# Tuning a helical minibinder against SoxR

The starting design was a 75-residue minibinder that laid two helices against a mostly helical face of SoxR, a redox-sensitive transcriptional activator from Pseudomonadota.

Target sequence: MLSVGEVASRAGIAVSAVHFYEKKGLISSTRNQGNQRRFARDVLRRIAVIKVAQQVGLSLEEIKDALKTLPQDKAPTSTQWEAISSIWRESYSRRSKT

Starting binder: EEEEEEEEEEEEEEDEAIRAAQQAANGVQEDFRERLKYLVTNGASAREINRILREYRFYMFQILEFILQILAKAQ

Folding the sequences together gives this model.
Amino acid sequence: MLSVGEVASRAGIAVSAVHFYEKKGLISSTRNQGNQRRFARDVLRRIAVIKVAQQVGLSLEEIKDALKTLPQDKAPTSTQWEAISSIWRESYSRRSKT
Amino acid sequence: EEEEEEEEEEEEEEDEAIRAAQQAANGVQEDFRERLKYLVTNGASAREINRILREYRFYMFQILEFILQILAKAQ
Repeated sequence: MLSVGEVASRAGIAVSAVHFYEKKGLISSTRNQGNQRRFARDVLRRIAVIKVAQQVGLSLEEIKDALKTLPQDKAPTSTQWEAISSIWRESYSRRSKT
Repeated sequence: EEEEEEEEEEEEEEDEAIRAAQQAANGVQEDFRERLKYLVTNGASAREINRILREYRFYMFQILEFILQILAKAQ
């Protein structure tokens, strides 16, 4: 389990960006005995996907809609990641025609 | 202790590959920004700017697919 500061540092983003992603429902946290936010290591992988998808030009709404198919509190399966890849590949192919 | 160390090592290898891919994406984005700045400064047409943007999106999408492939295989 990682603190918000550890997530920000390891993901290479500001703490405010971590809060923003959580507020938008793109990632989630739990609370420890001291009522501090804790993030699973899998959140780093989700943030990596979110950040690069934004750099590609996908909107936060598009990213959120795709990530809705994933469990919020456990690691996605191989099939779930492949489904996201397929959705975004189709969207990318449509955009590249225009 | 040995099981924990092996799992941590595997997770670090996957995380390292993803981090390298993110660093590659950052490099592609920075290169694109420099190329875009040059084109705008020299009065490039919208068509030229759109071509560079499509090239950028192609490379970025390749990196995104690479990250997704790592995640799909790590399961």

The binder's first helix made mostly polar contacts with SoxR's Arg45 and Gln55. Its second set hydrophobic side chains against SoxR's Val49, Val52, Val56, Trp81, Trp88 and Tyr92. All structures and outcomes here were computed, and none has been checked by experiment. Substitutions always refer to the binder.

## Glu9Leu and Glu11Lys

In the first helix, Glu9 had no lasting target contact, and Glu11 grazed SoxR's Arg45. The variant outperformed the start in silico and became the running best. Leu9 stayed clear of the target, while Lys11 made a backbone hydrogen bond with Arg45. That bond may have helped, as may thinning out a crowded run of glutamates.

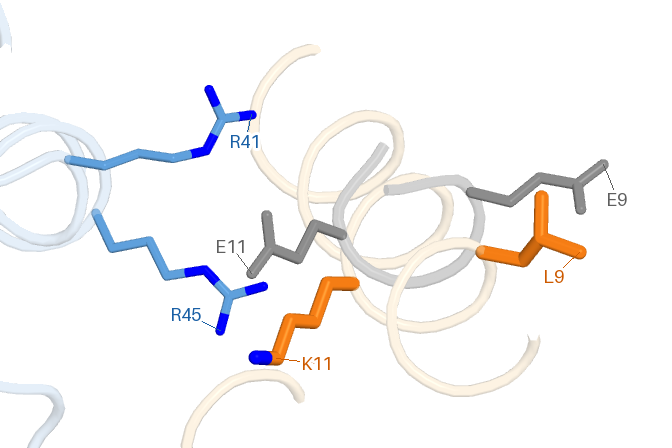
Glu11Lys and Glu9Leu near SoxR's Arg41 and Arg45, with old side chains gray, new ones orange and target residues blue. Each close-up shows one of several predicted models, with close polar atoms joined by dashes; the text goes by what most predictions agree on, which may be fewer bonds.

## Asn26Glu, Phe61Tyr, Leu68Val and Leu71Ile

Asn26 hydrogen-bonded to SoxR's Lys51 and Gln55. Phe61 rested on the target's Trp88, Arg89 and Tyr92, Leu68 on Val49, Trp81, Ser85 and Trp88, and Leu71 on Arg45 and Trp81. By the score this variant was far inferior to the running best, and it could not be placed reliably. Beta-branched valine and isoleucine may have fitted poorly, though no substitution was isolated.

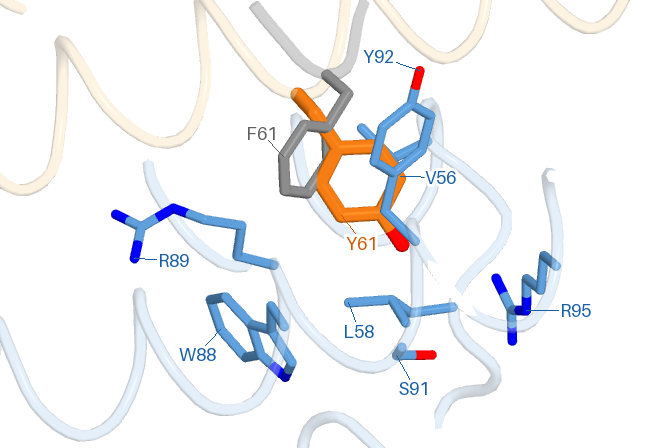
Phe61Tyr beside SoxR's Trp88, Arg89 and Tyr92.

## Glu14Tyr and Leu71Phe

Glu14 formed a salt bridge with SoxR's Arg45, which Leu71 also touched, along with Trp81. The pair underperformed badly in silico, leaving no trustworthy binding mode. Losing the charge or crowding the leucine's site with a ring could each explain it.

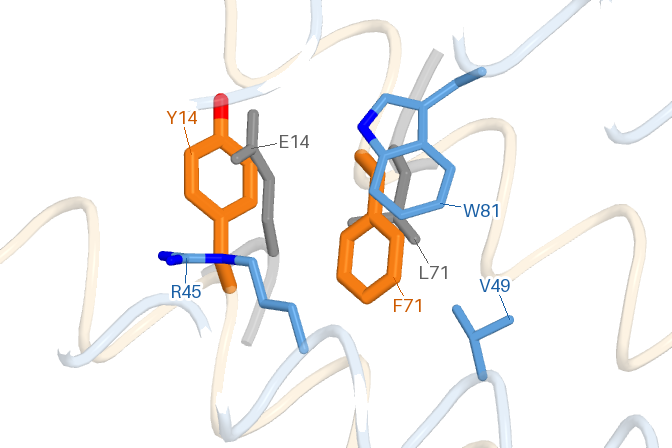
Leu71Phe and Glu14Tyr with SoxR's Arg45, Val49 and Trp81.

## Glu12Arg, Asp15Tyr, Ile18Thr and Leu68Pro

Glu12 had no regular partner, Asp15 paired with SoxR's Arg45, Ile18 brushed Arg45 and Ala48, and Leu68 lay against both target tryptophans. The result was far inferior by the score, with the binder's position uncertain. Proline is a natural suspect, since it disrupts helices and cannot fill a leucine's space.

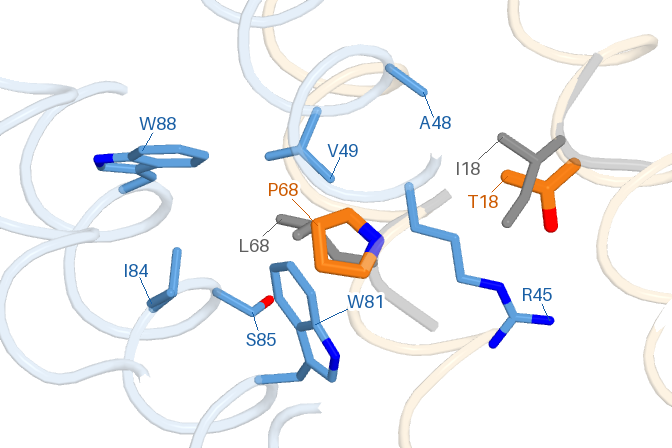
Leu68Pro and Ile18Thr overlaid on the earlier design's pose, near SoxR's Arg45, Trp81 and Trp88.

## Met60Ala and Phe61Leu

Met60 covered SoxR's Gln55 and Val56, while Phe61 met Trp88, Arg89 and Tyr92. In silico the variant underperformed heavily and had no dependable placement. Shrinking both neighbors probably removed too much nonpolar surface.

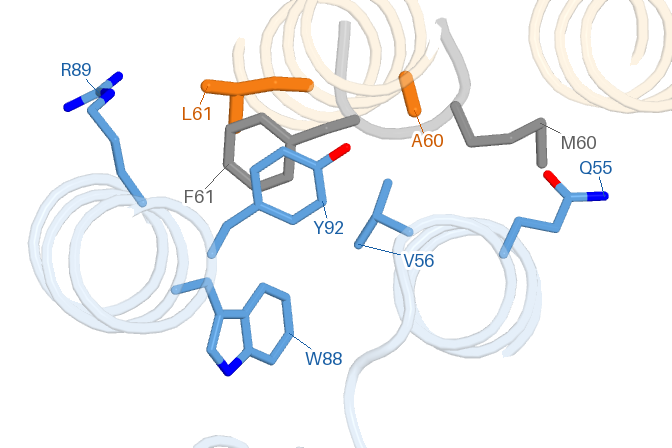
Phe61Leu and Met60Ala facing SoxR's Gln55, Val56, Trp88 and Tyr92.

## Lys11Gln and Tyr56Met

Lys11 had its backbone hydrogen bond with SoxR's Arg45. Binder Tyr56 leaned on the target's Gln55 and hydrogen-bonded to its backbone. This variant was inferior by the score. Gln11 only skimmed Arg45, and Met56, lacking a hydroxyl, kept no steady contact. Binder Arg57 reached SoxR's Val56, but apparently did not make up for the lost bonds.

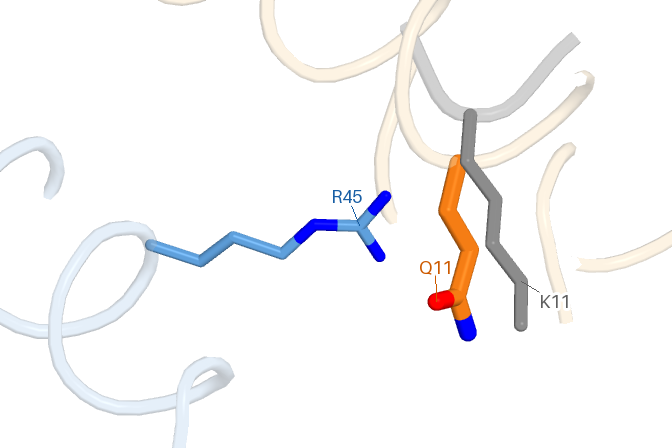
Lys11Gln next to SoxR's Arg45.

## Asp15Tyr and Glu65Trp

Asp15 and Glu65 formed salt bridges with SoxR's Arg45 and Arg89, respectively. Replacing both underperformed by a wide margin in silico. Tyr15 settled against the target's Leu44 and Trp65 against Ser85 and Arg89, while binder Phe61 lost touch with Trp88. The bulky rings seem to have been a poor trade for the charge pairs.

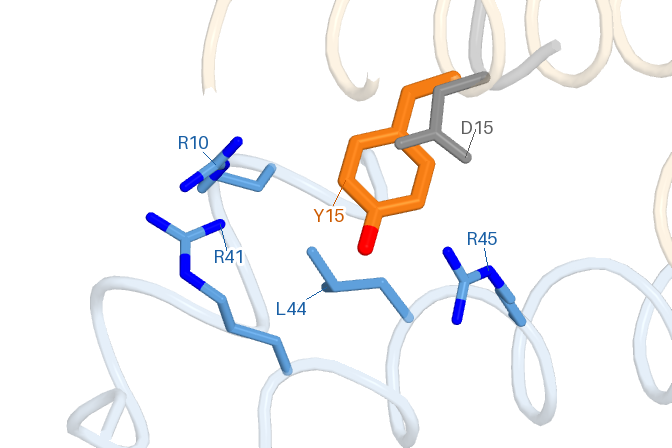
Asp15Tyr among SoxR's Arg10, Arg41, Leu44 and Arg45.

## Glu12Asp, Asp15Ser, Tyr56Asn and Glu65Arg

Glu12 was off the interface, whereas Asp15, Tyr56 and Glu65 engaged SoxR's Arg45, Gln55 and Arg89, respectively. The score put this variant far below the running best, and its docking was unresolved. Plausibly, giving up both salt bridges while putting a positive charge opposite Arg89 was too costly.

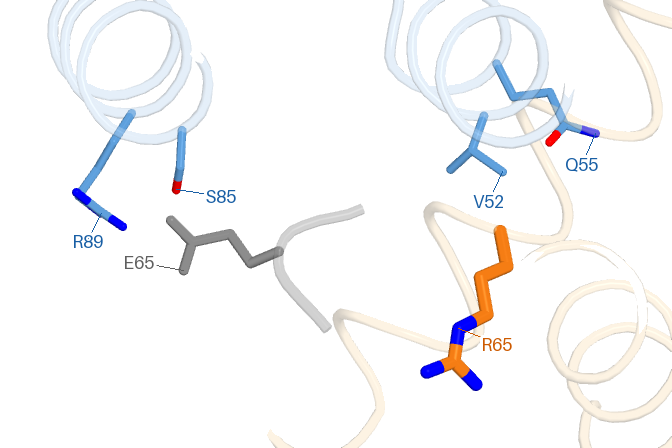
Glu65Arg overlaid on the earlier design's pose, near SoxR's Ser85 and Arg89.

## Ala25Lys, Phe61Val, Leu68Ala and Leu71Gln

Ala25 lightly touched SoxR's Val52 and Gln55. The other three lined the target's aromatic stretch of Trp81, Trp88 and Tyr92. The variant was greatly inferior by the score and yielded no credible complex. Smaller or more polar side chains likely left that stretch poorly covered.

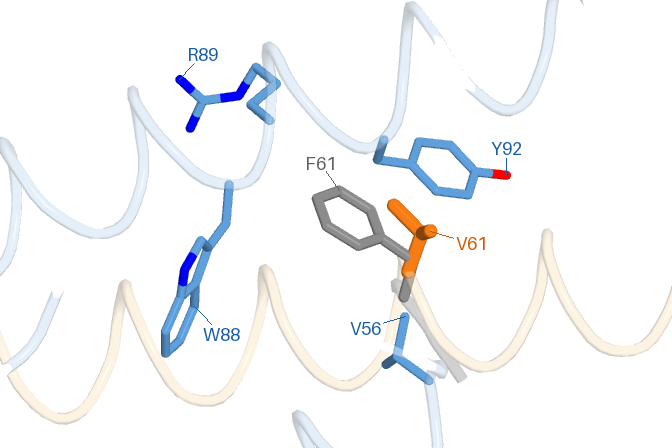
Phe61Val overlaid on the earlier design's pose, with SoxR's Val56, Trp88, Arg89 and Tyr92.

## Glu14Asp and Gln29Arg

Glu14 paired with SoxR's Arg45, and Gln29 lay against Gln55 and hydrogen-bonded to it. This combination underperformed in silico. Asp14 and Arg29 each only grazed the old partner. Aspartate kept the charge but was probably too short to hold the salt bridge.

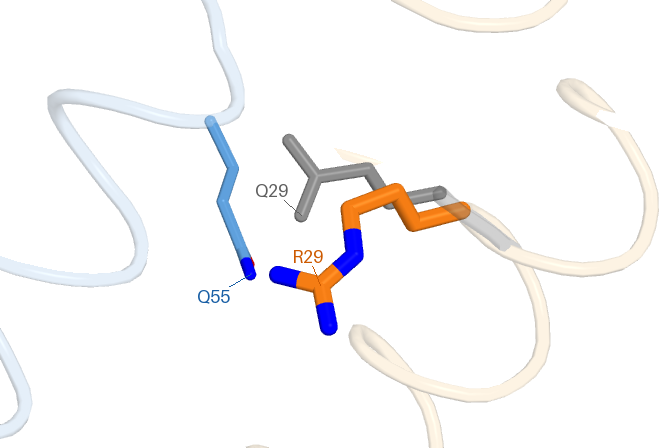
Gln29Arg beside SoxR's Gln55.

## Leu68Ala and Gln75Asp

Leu68 nestled among SoxR's Val49, Trp81, Ser85 and Trp88, while the terminal Gln75 only brushed Pro76 and Ser78. The variant proved far inferior by the score, with no convincing placement. Because Gln75 touched so little, a cavity left by Ala68 is the likelier cause.

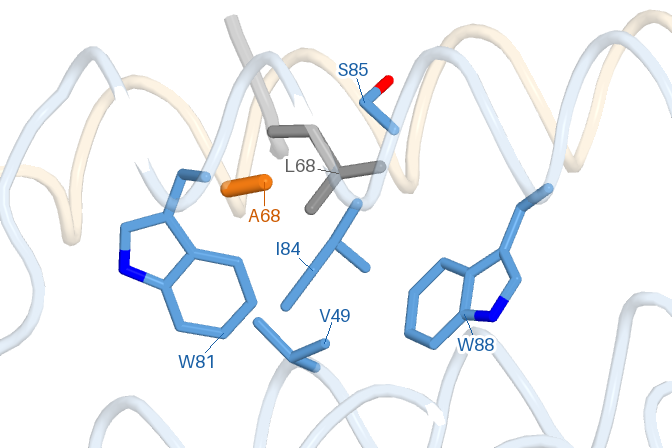
Leu68Ala amid SoxR's Val49, Trp81, Ser85 and Trp88.

## Gln22Leu, Asn26Asp, Tyr59Ala and Glu65Met

Gln22 rested on SoxR's Ala48, Asn26 hydrogen-bonded to Lys51 and Gln55, and Glu65 paired with Arg89. Tyr59 had no stable target contact. The variant outperformed the running best in silico and replaced it.

Leu22 offered Ala48 a nonpolar partner, Asp26 formed a salt bridge with Lys51, and Met65 lay along Arg89. Ala59 remained out of contact. Elsewhere, binder Ile63 gained SoxR's Val52, Phe61 lost Trp88, and Gln29 and Tyr56 lost their hydrogen bonds to Gln55. The new charge pair and nonpolar packing may have outweighed those losses, but the credit belongs to the set.

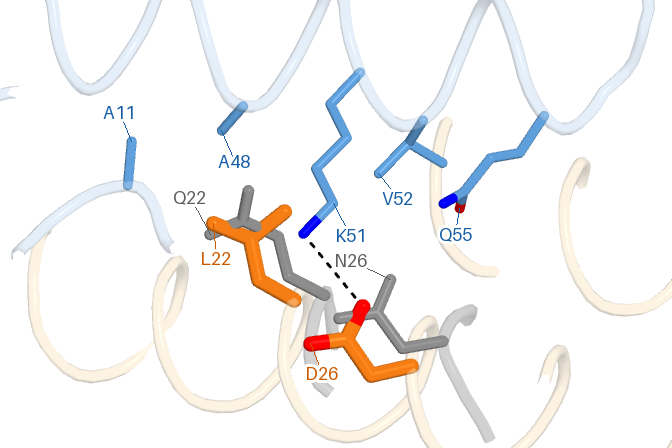
Gln22Leu and Asn26Asp opposite SoxR's Ala48, Lys51, Val52 and Gln55.

## Lys11Val and Phe61Tyr

By now Lys11 only skimmed SoxR's Arg45, and Phe61 lay on Val56, Arg89 and Tyr92. The score was about level, so the running best stood. Both new residues kept those contacts, although binder Ile18 slipped off Arg45. Tyrosine preserves the aromatic ring, and its tolerance here suggests that other substitutions drove the earlier drop involving Phe61Tyr.

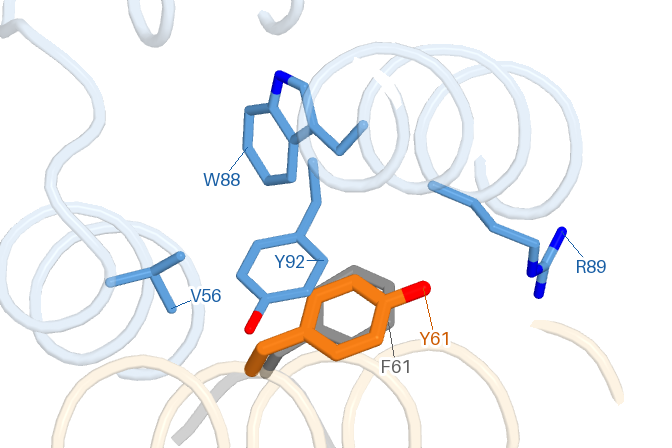
Phe61Tyr with SoxR's Val56, Trp88, Arg89 and Tyr92.

## Lys11Asp and Glu12Tyr

Lys11 brushed SoxR's Arg45, and Glu12 had no consistent partner. In silico the variant roughly matched the running best and was not kept. Asp11 remained marginal, Tyr12 found no partner, and binder Ile18 again left Arg45. Both positions appeared peripheral in this design, tolerating even a charge reversal.

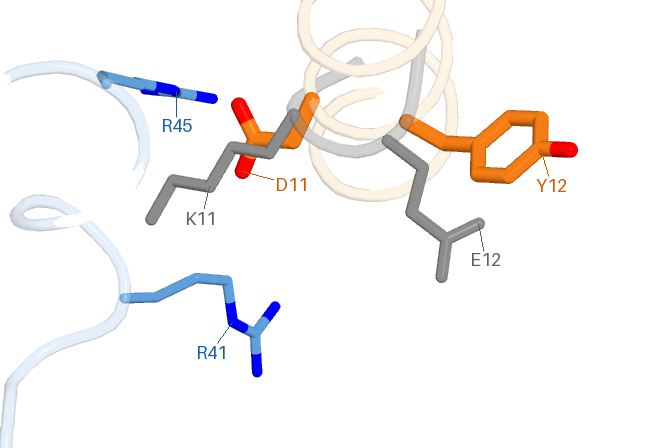
Lys11Asp and Glu12Tyr near SoxR's Arg41 and Arg45.

## Leu68Ala and Leu71Lys

Both leucines touched SoxR's Trp81, with Leu68 also meeting Val49, Ser85 and Trp88, and Leu71 meeting Arg45. The variant underperformed severely in silico, and no reliable arrangement emerged. Alanine presumably left a gap, while lysine would have brought a like charge toward Arg45.

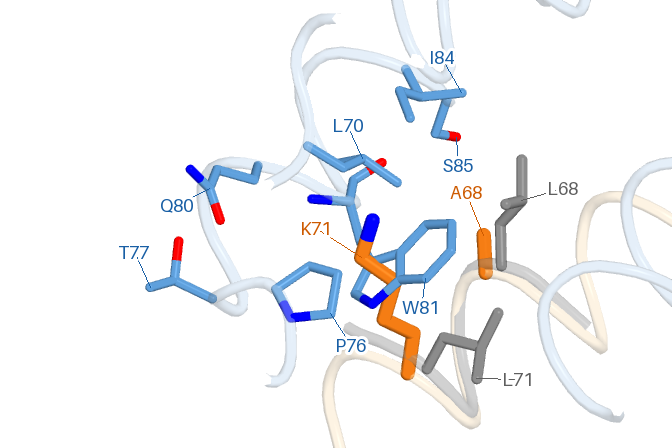
Leu68Ala and Leu71Lys overlaid on the earlier design's pose, near SoxR's Trp81, Ile84 and Ser85.

## Met65Val and Leu71Met

Met65 lay along SoxR's Arg89, and Leu71 against Arg45 and Trp81. By the score, the pair was much inferior. Met71 kept the leucine's partners, but Val65 made no steady contact, and binder Ala72 lost its backbone hydrogen bond with the target's Ser78. Valine's short reach and weak helix preference may have contributed, though Met71 cannot be cleared.

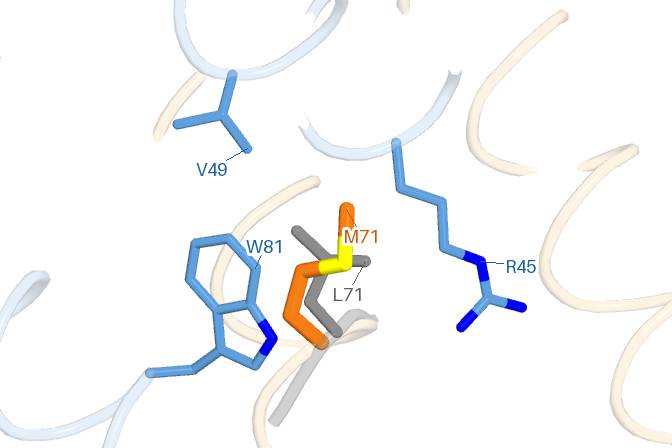
Leu71Met beside SoxR's Arg45, Val49 and Trp81.

## Ala72Ser and Ala74Leu

Ala72, late in the second helix, had the backbone hydrogen bond with SoxR's Ser78. Ala74, in the tail, grazed Arg45. This variant was superior by the score and became the running best. Ser72 sat against the target's Trp81 and Glu82, and Leu74 brushed Glu82. Binder Arg57 gained Val56, while Ile18 lost Arg45 and Ile67 lost Val52. The helix may have seated better, but these mixed changes do not clearly explain the gain.

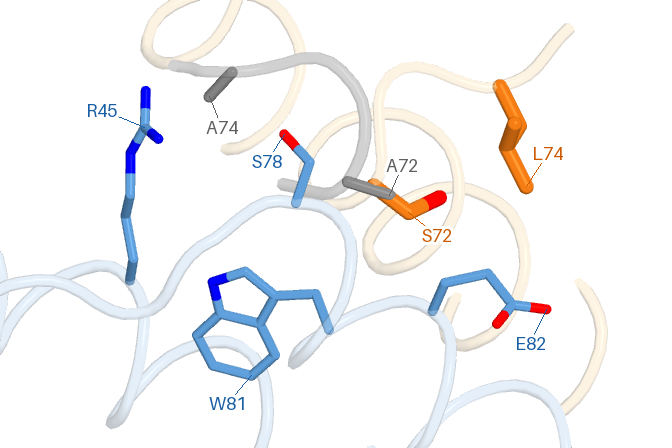
Ala72Ser and Ala74Leu around SoxR's Arg45, Ser78, Trp81 and Glu82.

## The overall best design

The best design carried Glu9Leu, Glu11Lys, Gln22Leu, Asn26Asp, Tyr59Ala, Glu65Met, Ala72Ser and Ala74Leu. It far outperformed the start in silico, with a confidently predicted interface.

Final binder: EEEEEEEELEKEEEDEAIRAALQAADGVQEDFRERLKYLVTNGASAREINRILREYRFAMFQILMFILQILSKLQ

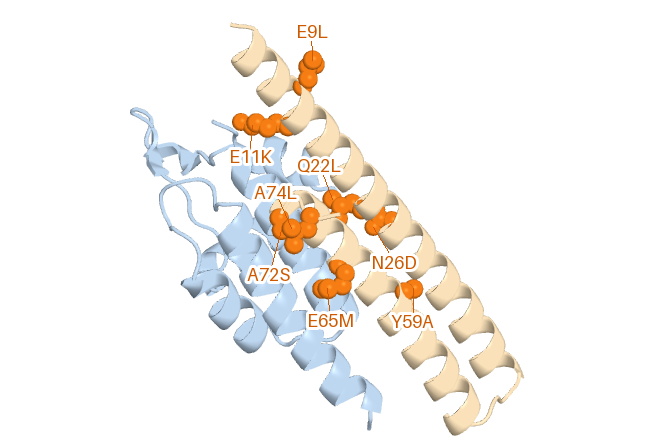
The final complex, with SoxR pale blue, the binder pale orange and side chains that differ from the start as orange spheres.

## What SoxR wants from a binder

The predictions favored a hydrophobic stripe along the second helix: methionine at 60, phenylalanine or tyrosine at 61, and leucines at 64, 68 and 71. These covered the target's valines and aromatic residues. Leu64 was never varied, so its role rests on contacts alone. Every variant altering Leu68 or Leu71 fell far behind, though always with other substitutions present.

On the first helix, the predictions favored acids facing SoxR's positive charges, with Glu14 and Asp15 at Arg45 and Asp26 at Lys51. Leucine at 22 suited the target's Ala48, and a small serine at 72 fitted by Trp81 and Glu82. Opposite Arg89, glutamate or methionine served at 65, whereas variants with valine, tryptophan or arginine there did poorly. Binder positions 11 and 12 were forgiving once the Lys11 hydrogen bond was gone.

On this computed evidence, avoid shrinking the hydrophobic stripe, putting proline or charge into it, or shortening or removing the acids that reach SoxR's Arg45.